# A helical minibinder against 7-cyano-7-deazaguanine synthase

The starting design was a 93-residue minibinder that rested two helices and their connecting loop against a helix and nearby loops of bacterial 7-cyano-7-deazaguanine synthase.

Target sequence: MKVLVLLSGGQDSTTCLAQACHDFPGEVMAVGFDYGQRHRIELTQAQRISDIAKVPFEVISLPFISSLTDNSLTRKDMPIEHKEGELPSTFVDGRNLFFLSVAAVRAKQKGVRILYTGVCQTDYSGYPDCRDDFVKSLQQSLNLAMDYEFDIRTPLMFLTKAETVRMMETLGKLEWLKESHTCYEGKRPACGRCPACLLRLKGFLEVGIKDPLEYE

Starting binder sequence: MLSPEERREYREKARKLAREKPEKYEKLKEKAREIVAKYLKEKAKKIGYDLSKPLFDRLVEFLKNSMLVVGGVNFAEEEEGGEVVKEVLKDVN

Modelled complex:
Amino acid sequence: MKVLVLLSGGQDSTTCLAQACHDFPGEVMAVGFDYGQRHRIELTQAQRISDIAKVPFEVISLPFISSLTDNSLTRKDMPIEHKEGELPSTFVDGRNLFFLSVAAVRAKQKGVRILYTGVCQTDYSGYPDCRDDFVKSLQQSLNLAMDYEFDIRTPLMFLTKAETVRMMETLGKLEWLKESHTCYEGKRPACGRCPACLLRLKGFLEVGIKDPLEYE
Amino acid sequence: MLSPEERREYREKARKLAREKPEKYEKLKEKAREIVAKYLKEKAKKIGYDLSKPLFDRLVEFLKNSMLVVGGVNFAEEEEGGEVVKEVLKDVN
């Protein structure tokens, strides 16, 4: 194996996996993370995608992530604890720091130097841990910390949603996206109401391609 | 397509328009809704995608807001979408 892909089961990570498989046929492994997210459906779909791609898939447990979402750091927002099921989403900042760092540890254990991650800085949310400068800085820190030469690749970094759909069409792997998961509500069929569902569908319509995912 | 700087200016102008001329802003929202609905019908028909009515309605509202708030990224390239963007930019200058 020459490449480790971070596979969350979403649209972007699935597209990233397809690109890695194109670049390194038969040399790709994937990891996903169980960090106490509300719905395990993403990991279920990641497993299905890895089976279709014929890529070995490992789930790494990060149970401490959920303890870091303790509202004690946002005391004025304690009313949020009255809305069950919303707290894990409020910790999204910095999440990729943990994922990439743990993936790098596993990659070195396997003698792998190349990592693929589906982060994108043109994303609607604009999260700091999805930016190119962050990933490059983290790569440098990991190389120093582990005395190793990681090569973290981000094929979607500068693409729009429409361009990522076009990329998957060019790779001939649009059918994999039927198994990908997008819905914030954790639903299949996808809810078609949340921003993630609507942004995904917009990207397919802009390219002129039918989304293989079913919506309510 | 608007640049990142142009999108920032657009957002500020759109918010100002919504505050200072709410009736004109509501007319722009209706025009944007019509443009988005036409766009979605044409795209869906062209690719044979049968959008359910609830999904269609939700997309119209979502994309209309995107047009008015973030500068209608892909809609600015359409002639009618470009007119809505120009009206927002014009009225706050």
């Amino acid at each position: 194996m020459k490449v480790l892909v971070l596979l969350s089961g979403g649209q972007d990570s699935t597209t990233c996996l397809a690109q890695a498989c194109h670049d390194f046929p038969g040399e790709v492994m994937a990891v996903g993370f169980d960090y106490g997210q509300r719905h395990r459906i993403e990991l279920t779909q990641a497993q299905r995608i890895s089976d279709i791609a014929k890529v070995p898939f490992e789930v790494i447990s990060l149970p401490f992530i959920s303890s870091l979402t303790d509202n004690s750091l946002t005391r004025k927002d304690m009313p949020i604890e009255h809305k069950e099921g919303e707290l894990p989403s409020t910790f999204v900042d910095g999440r990729n720091l943990f994922f990439l760092s743990v993936a790098a540890v596993r990659a070195k254990q396997k003698g792998v130097r190349i990592l693929y991650t589906g982060v994108c800085q043109t994303d609607y949310s604009g999260y700091p841990d999805c930016r190119d400068d962050f990933v490059k800085s983290l790569q440098q820190s990991l190389n120093l910390a582990m005395d190793y030469e990681f090569d973290i690749r981000t094929p979607l970094m500068f693409l729009t949603k429409a361009e990522t759909v076009r990329m998957m069409e060019t790779l001939g792997k649009l059918e994999w996206l039927k198994e990908s998961h997008t819905c914030y509500e954790g639903k299949r069929p996808a809810c078609g109401r949340c921003p993630a569902c609507l942004l995904r569908l917009k990207g397919f319509l802009e390219v002129g391609i039918k989304d293989p995912l079913e919506y309510e | 397509m608007l640049s990142p700087e142009e999108r920032r200016e657009y957002r500020e102008k759109a918010r100002k328009l919504a505050r200072e001329k709410p009736e004109k802003y509501e007319k722009l929202k209706e025009k944007a809704r019509e443009i988005v609905a036409k766009y979605l019908k044409e795209k869906a028909k062209k690719i044979g995608y049968d959008l359910s009515k609830p999904l269609f309605d939700r997309l119209v509202e979502f994309l209309k807001n995107s047009m008015l708030v973030v500068g209608g990224v892909n809609f600015a390239e359409e002639e009618e979408g470009g007119e809505v963007v120009k009206e927002v930019l014009k009225d706050v200058n």

Binder residues Tyr49, Leu55, Leu59 and Phe62 covered a hydrophobic strip that included target Leu198, Leu199, Leu201 and Leu205. Around it, binder Ile47 lay against target Gly208 and Ile209, while binder Arg58 and Asn74 supplied hydrogen bonds. All structures and effects on binding described here were computed, not measured.

Each candidate was made from the best design so far, called the template.

## The hydrophobic strip

The first candidate changed Leu59 to Phe, and predicted binding was weaker. The ring kept leucine's contacts with target Leu198 and Leu201 and also reached Lys202 and Leu205. However, the binder shifted, and its Asn74 lost a hydrogen bond to target Glu206, suggesting that the ring fitted only at a cost elsewhere.

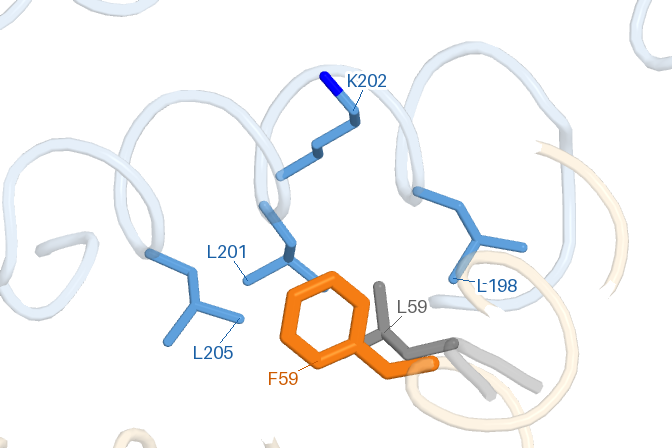
Leu59 to Phe, with the old side chain gray, the new one orange, and target Leu198, Leu201, Lys202 and Leu205 blue. The close-ups each come from a single predicted structure, whose polar contacts are dashed; the text goes by what most predictions agree on, which may be fewer bonds.

Mutating Lys43 to Phe and Tyr49 to Asp was predicted to diminish binding greatly. Lys43 had only grazed the target, whereas Tyr49 had covered target Leu201, Leu205 and Lys210. No reliable complex emerged. A short, charged side chain probably suited those leucines poorly, although the two mutations were not separated.

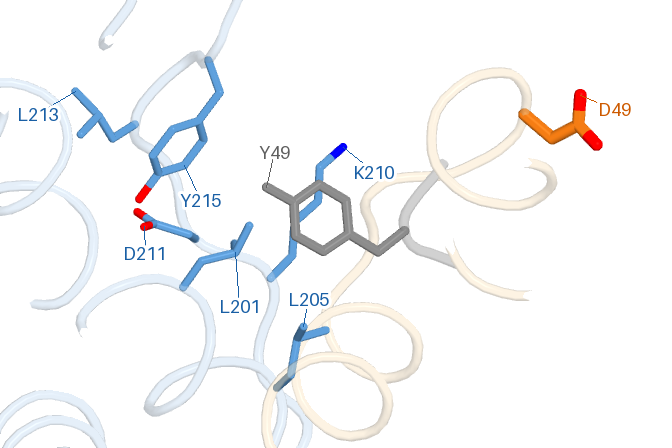
Tyr49 to Asp, laid onto the earlier pose near target Leu201, Leu205 and Lys210.

The pair Ile47 to Asp and Leu55 to Gly was predicted to be strongly deleterious. The binder could not be placed with confidence. Ile47 had met target Gly208 and Ile209, and Leu55 had nestled among target Gly192, Leu201 and Tyr215, so nonpolar packing was probably lost at both sites.

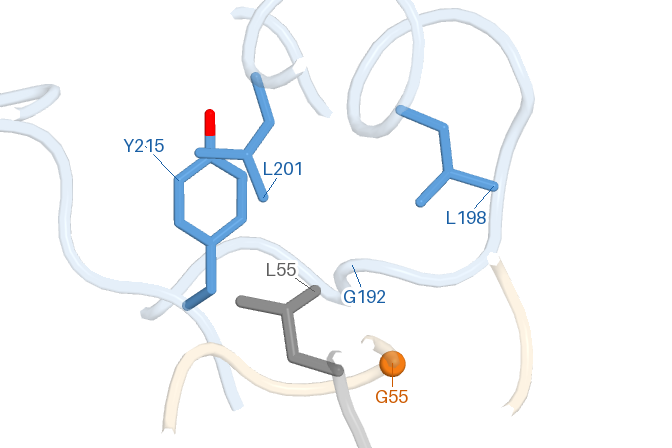
Leu55 to Gly, laid onto the earlier pose near target Gly192, Leu201 and Tyr215.

Changing Tyr39 to Lys and Lys43 to Asn was predicted to be neutral. Position 39 lost a marginal contact with target Glu206. As the binder moved, Asn43 hydrogen-bonded to the backbone of target Leu205, which binder Leu40 also reached. These additions brought no net advantage, and the template stayed unchanged.

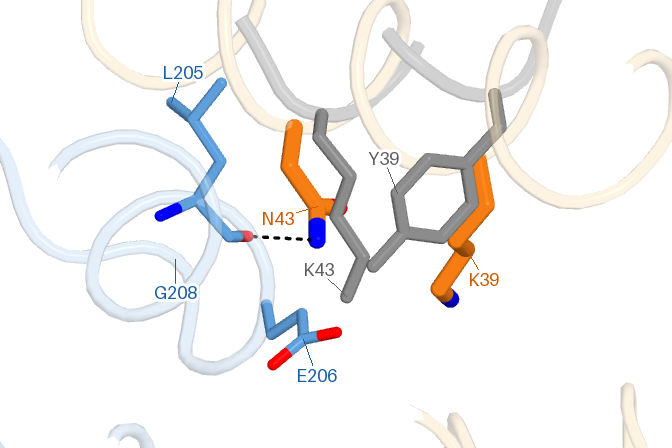
Lys43 to Asn and Tyr39 to Lys, with target Leu205, Glu206 and Gly208.

With Leu59 to Trp and Asn74 to Lys, predicted binding was much weaker. There was no dependable pose to inspect. Tryptophan may have been too bulky beside target Leu198 and Leu201, but the candidate also replaced the asparagine that had bonded to target Glu206.

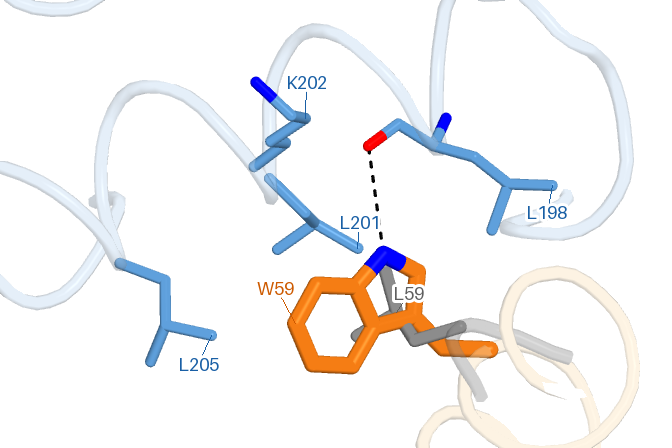
Leu59 to Trp, with target Leu198, Leu201, Lys202 and Leu205.

## The binder's third helix and the preceding loop

The mutation Lys64 to Ala was predicted to boost binding. Neither residue made steady contact with the target, so the effect was presumably indirect. Binder Gly48 gained a backbone hydrogen bond to target Lys210, binder Leu51 reached target Leu201, and the positive charges of binder Arg58 and target Arg193 were no longer close. This candidate became the template.

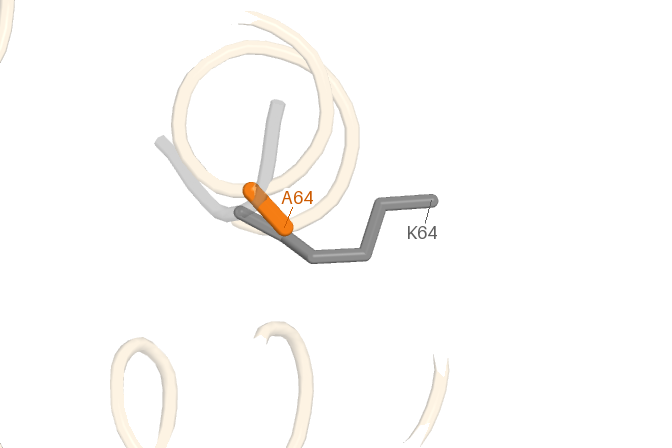
Lys64 to Ala, with no target residue near enough to be drawn.

Predicted binding was far weaker after Ala44 to Arg and Arg58 to Gln. Arg44 pressed more closely against target Leu205, and Gln58 kept the hydrogen bond to the backbone of target Gly192. The cost may have arisen elsewhere: binder Ile47 left target Ile209, and two hydrogen bonds at the rim of the interface disappeared. One had joined binder Lys43 to the backbone of target Glu206, and the other the backbone of binder residue 48 to target Lys210.

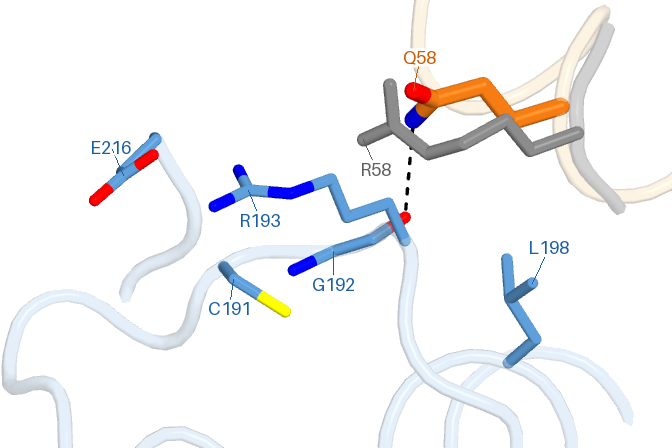
Arg58 to Gln, with target Cys191, Gly192 and Arg193.

Combining Ile47 to Leu with Tyr49 to Arg was predicted to be deleterious. In a shifted pose, Leu47 met target Glu206 instead of the loop from Gly208 to Lys210. Arg49 only brushed that loop, abandoning target Leu201 and Leu205, and both rim bonds were lost. Arginine seemed a poor substitute for a flat ring over leucines.

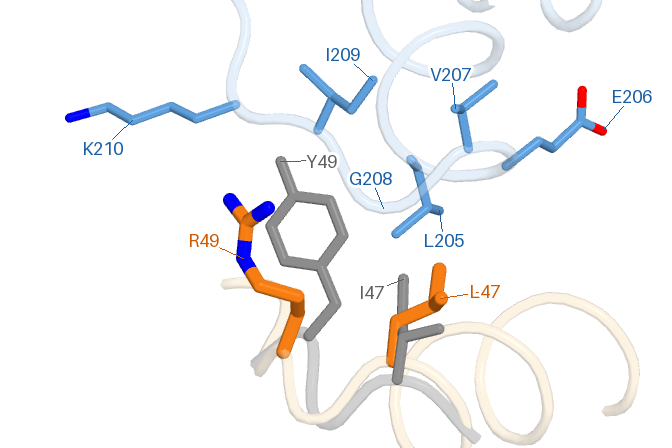
Tyr49 to Arg and Ile47 to Leu, with the old binder laid onto the new pose near target Leu205 through Lys210.

A candidate carrying Leu55 to Tyr and Leu59 to Ile had much weaker predicted binding. Both leucines had touched target Leu201, and without them no trustworthy arrangement was found. Extra bulk at 55 or branching nearer the backbone at 59 could have spoiled the fit.

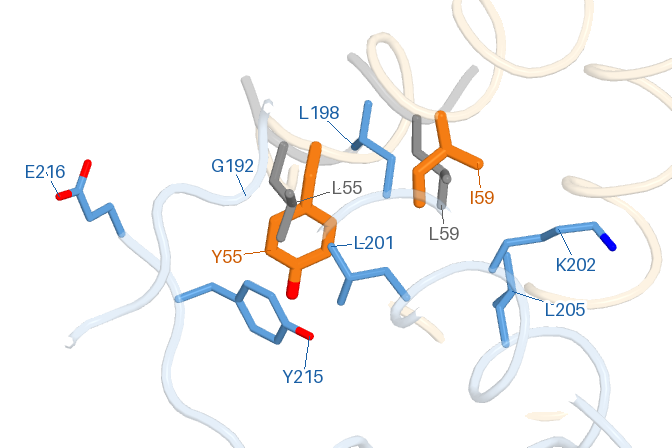
Leu55 to Tyr and Leu59 to Ile, with target Leu198, Leu201 and Tyr215.

## The rim and the binder's outer helices

Together, Gly48 to Asp and Asp91 to Gln were predicted to be beneficial. Asp48 preserved the backbone hydrogen bond to target Lys210, and position 91 had no lasting target contact before or after. The contacts did not explain the gain. Both mutations joined Ala64 in the template.

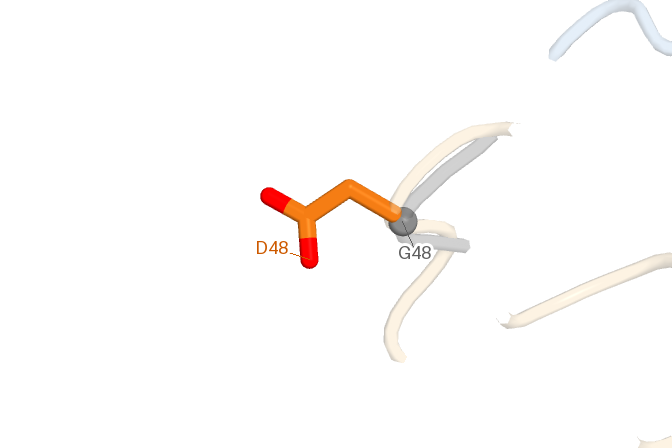
Gly48 to Asp, with no target residue close enough to appear.

Mutating Ile47 to Val and Leu51 to Val was predicted to diminish binding. Val47 no longer reached target Lys210, and Val51 lost target Leu201 and Leu205. Both rim bonds also disappeared, suggesting that the shorter side chains held this edge less securely.

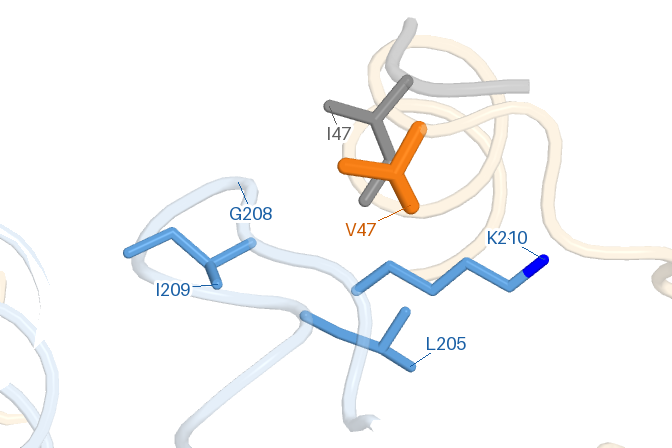
Ile47 to Val, with target Gly208, Ile209 and Lys210.

With Ile47 to Gly and Glu77 to Ser, predicted binding was weaker. Glycine retained only a glancing contact with target Gly208. Serine gave up glutamate's salt bridge to target Lys202 and its contacts with target Thr160 and Ala162. The binder moved and lost both rim bonds, and either mutation could have contributed.

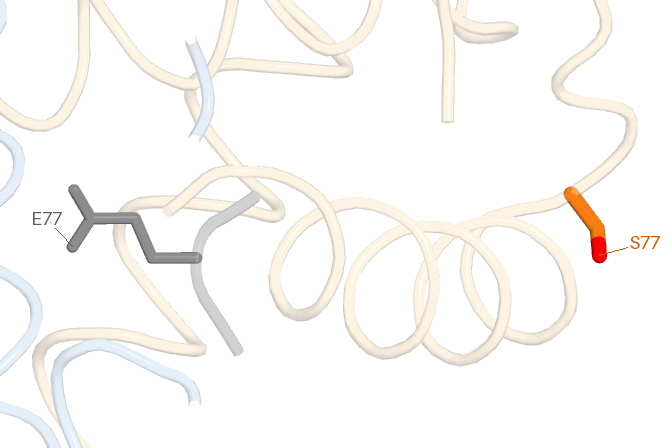
Glu77 to Ser, with the old binder laid onto the new pose and no target residue near enough to show.

The combination of Leu59 to Val and Asn74 to Tyr was predicted to be deleterious. Both positions kept their contacts, while Val59 added target Lys202 and Tyr74 hydrogen-bonded to the backbone of target Leu87. Losses elsewhere may have outweighed these gains: both rim bonds broke, as did one from binder Tyr49 to the backbone of target Asp211.

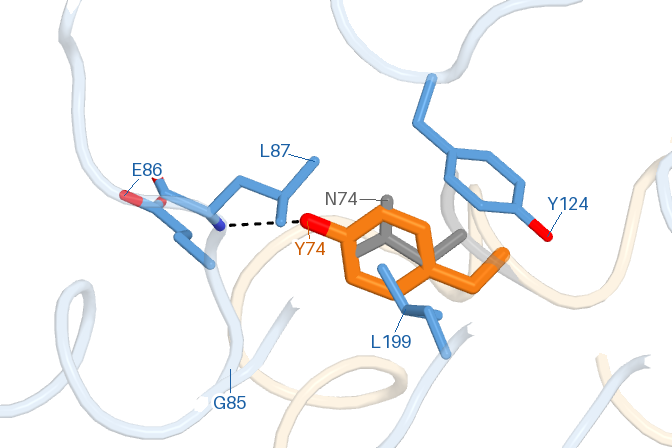
Asn74 to Tyr, with the old binder laid onto the new pose near target Leu87, Tyr124 and Leu199.

On its own, Tyr49 to Leu gave weaker predicted binding. Leucine kept contact with target Lys210 but lost Leu201, Leu205 and the hydrogen bond to Asp211. The pose changed and both rim bonds were lost. Hydrophobicity alone apparently could not replace tyrosine's reach and hydroxyl group.

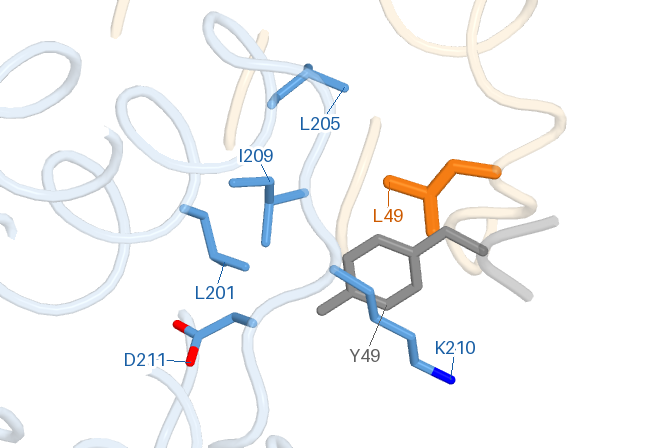
Tyr49 to Leu, with target Leu201, Leu205, Lys210 and Asp211.

Changing Met67 to Tyr and Asn74 to Leu was predicted to boost binding. Tyr67 only skimmed target Glu84, and Leu74 gave up asparagine's contacts with target Tyr124, Leu199 and Lys202. The binder resettled, bringing its Lys43 against target Leu205 and breaking its Glu77 salt bridge. The local contacts did not account for the benefit, which may have come from the new pose. Both mutations were kept.

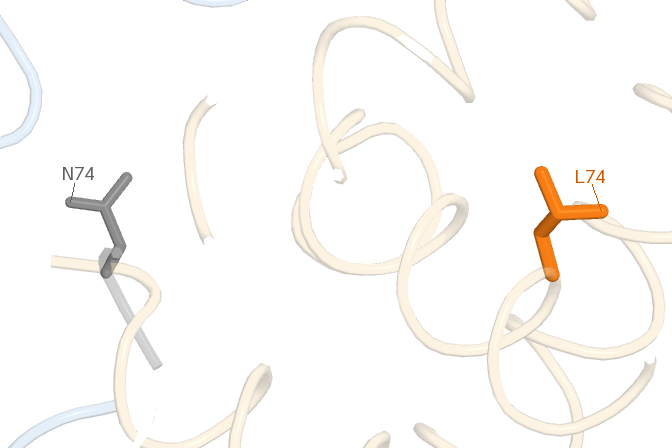
Asn74 to Leu, with the old binder laid onto the new pose and no target residue close enough to draw.

## The whole interface

This last candidate was the best overall, with far stronger predicted binding than the starting design. It carried Gly48 to Asp, Lys64 to Ala, Met67 to Tyr, Asn74 to Leu and Asp91 to Gln.

Final binder sequence: MLSPEERREYREKARKLAREKPEKYEKLKEKAREIVAKYLKEKAKKIDYDLSKPLFDRLVEFLANSYLVVGGVLFAEEEEGGEVVKEVLKQVN

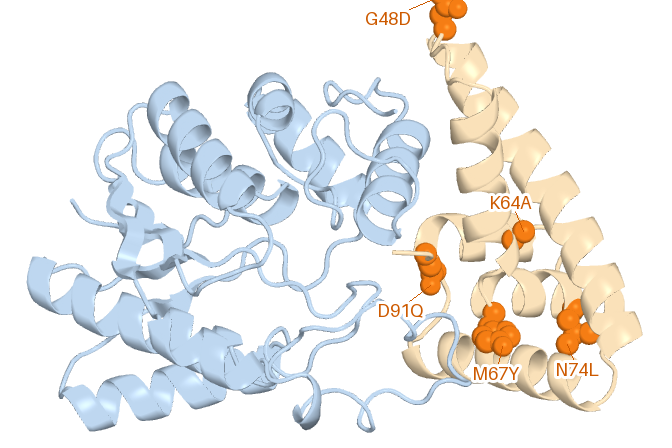
The final complex, with the target pale blue, the binder pale orange, and side chains that differ from the start as orange spheres.

The predictions favored a closely fitted nonpolar face over the target's leucine strip, formed by binder Tyr49, Leu51, Leu55, Leu59 and Phe62, with Ile47 on the adjoining target loop. Single mutations supported tyrosine at 49 and leucine at 59. Evidence for 47, 51 and 55 came only from pairs, and Phe62 was never varied.

Around this face, the favored design made hydrogen bonds from binder Tyr39 and Lys43 to target Glu206, from the binder's Asp48 backbone to target Lys210, and from binder Tyr49 and Arg58 to the target backbone. The binder's C-terminal residues also engaged target Lys202, Thr122 and Tyr124.

The predictions disfavored candidates that charged, shortened, enlarged or rebranched the nonpolar side chains, even when new contacts appeared. They favored preserving that face and its rim bonds while varying positions whose side chains lay outside it.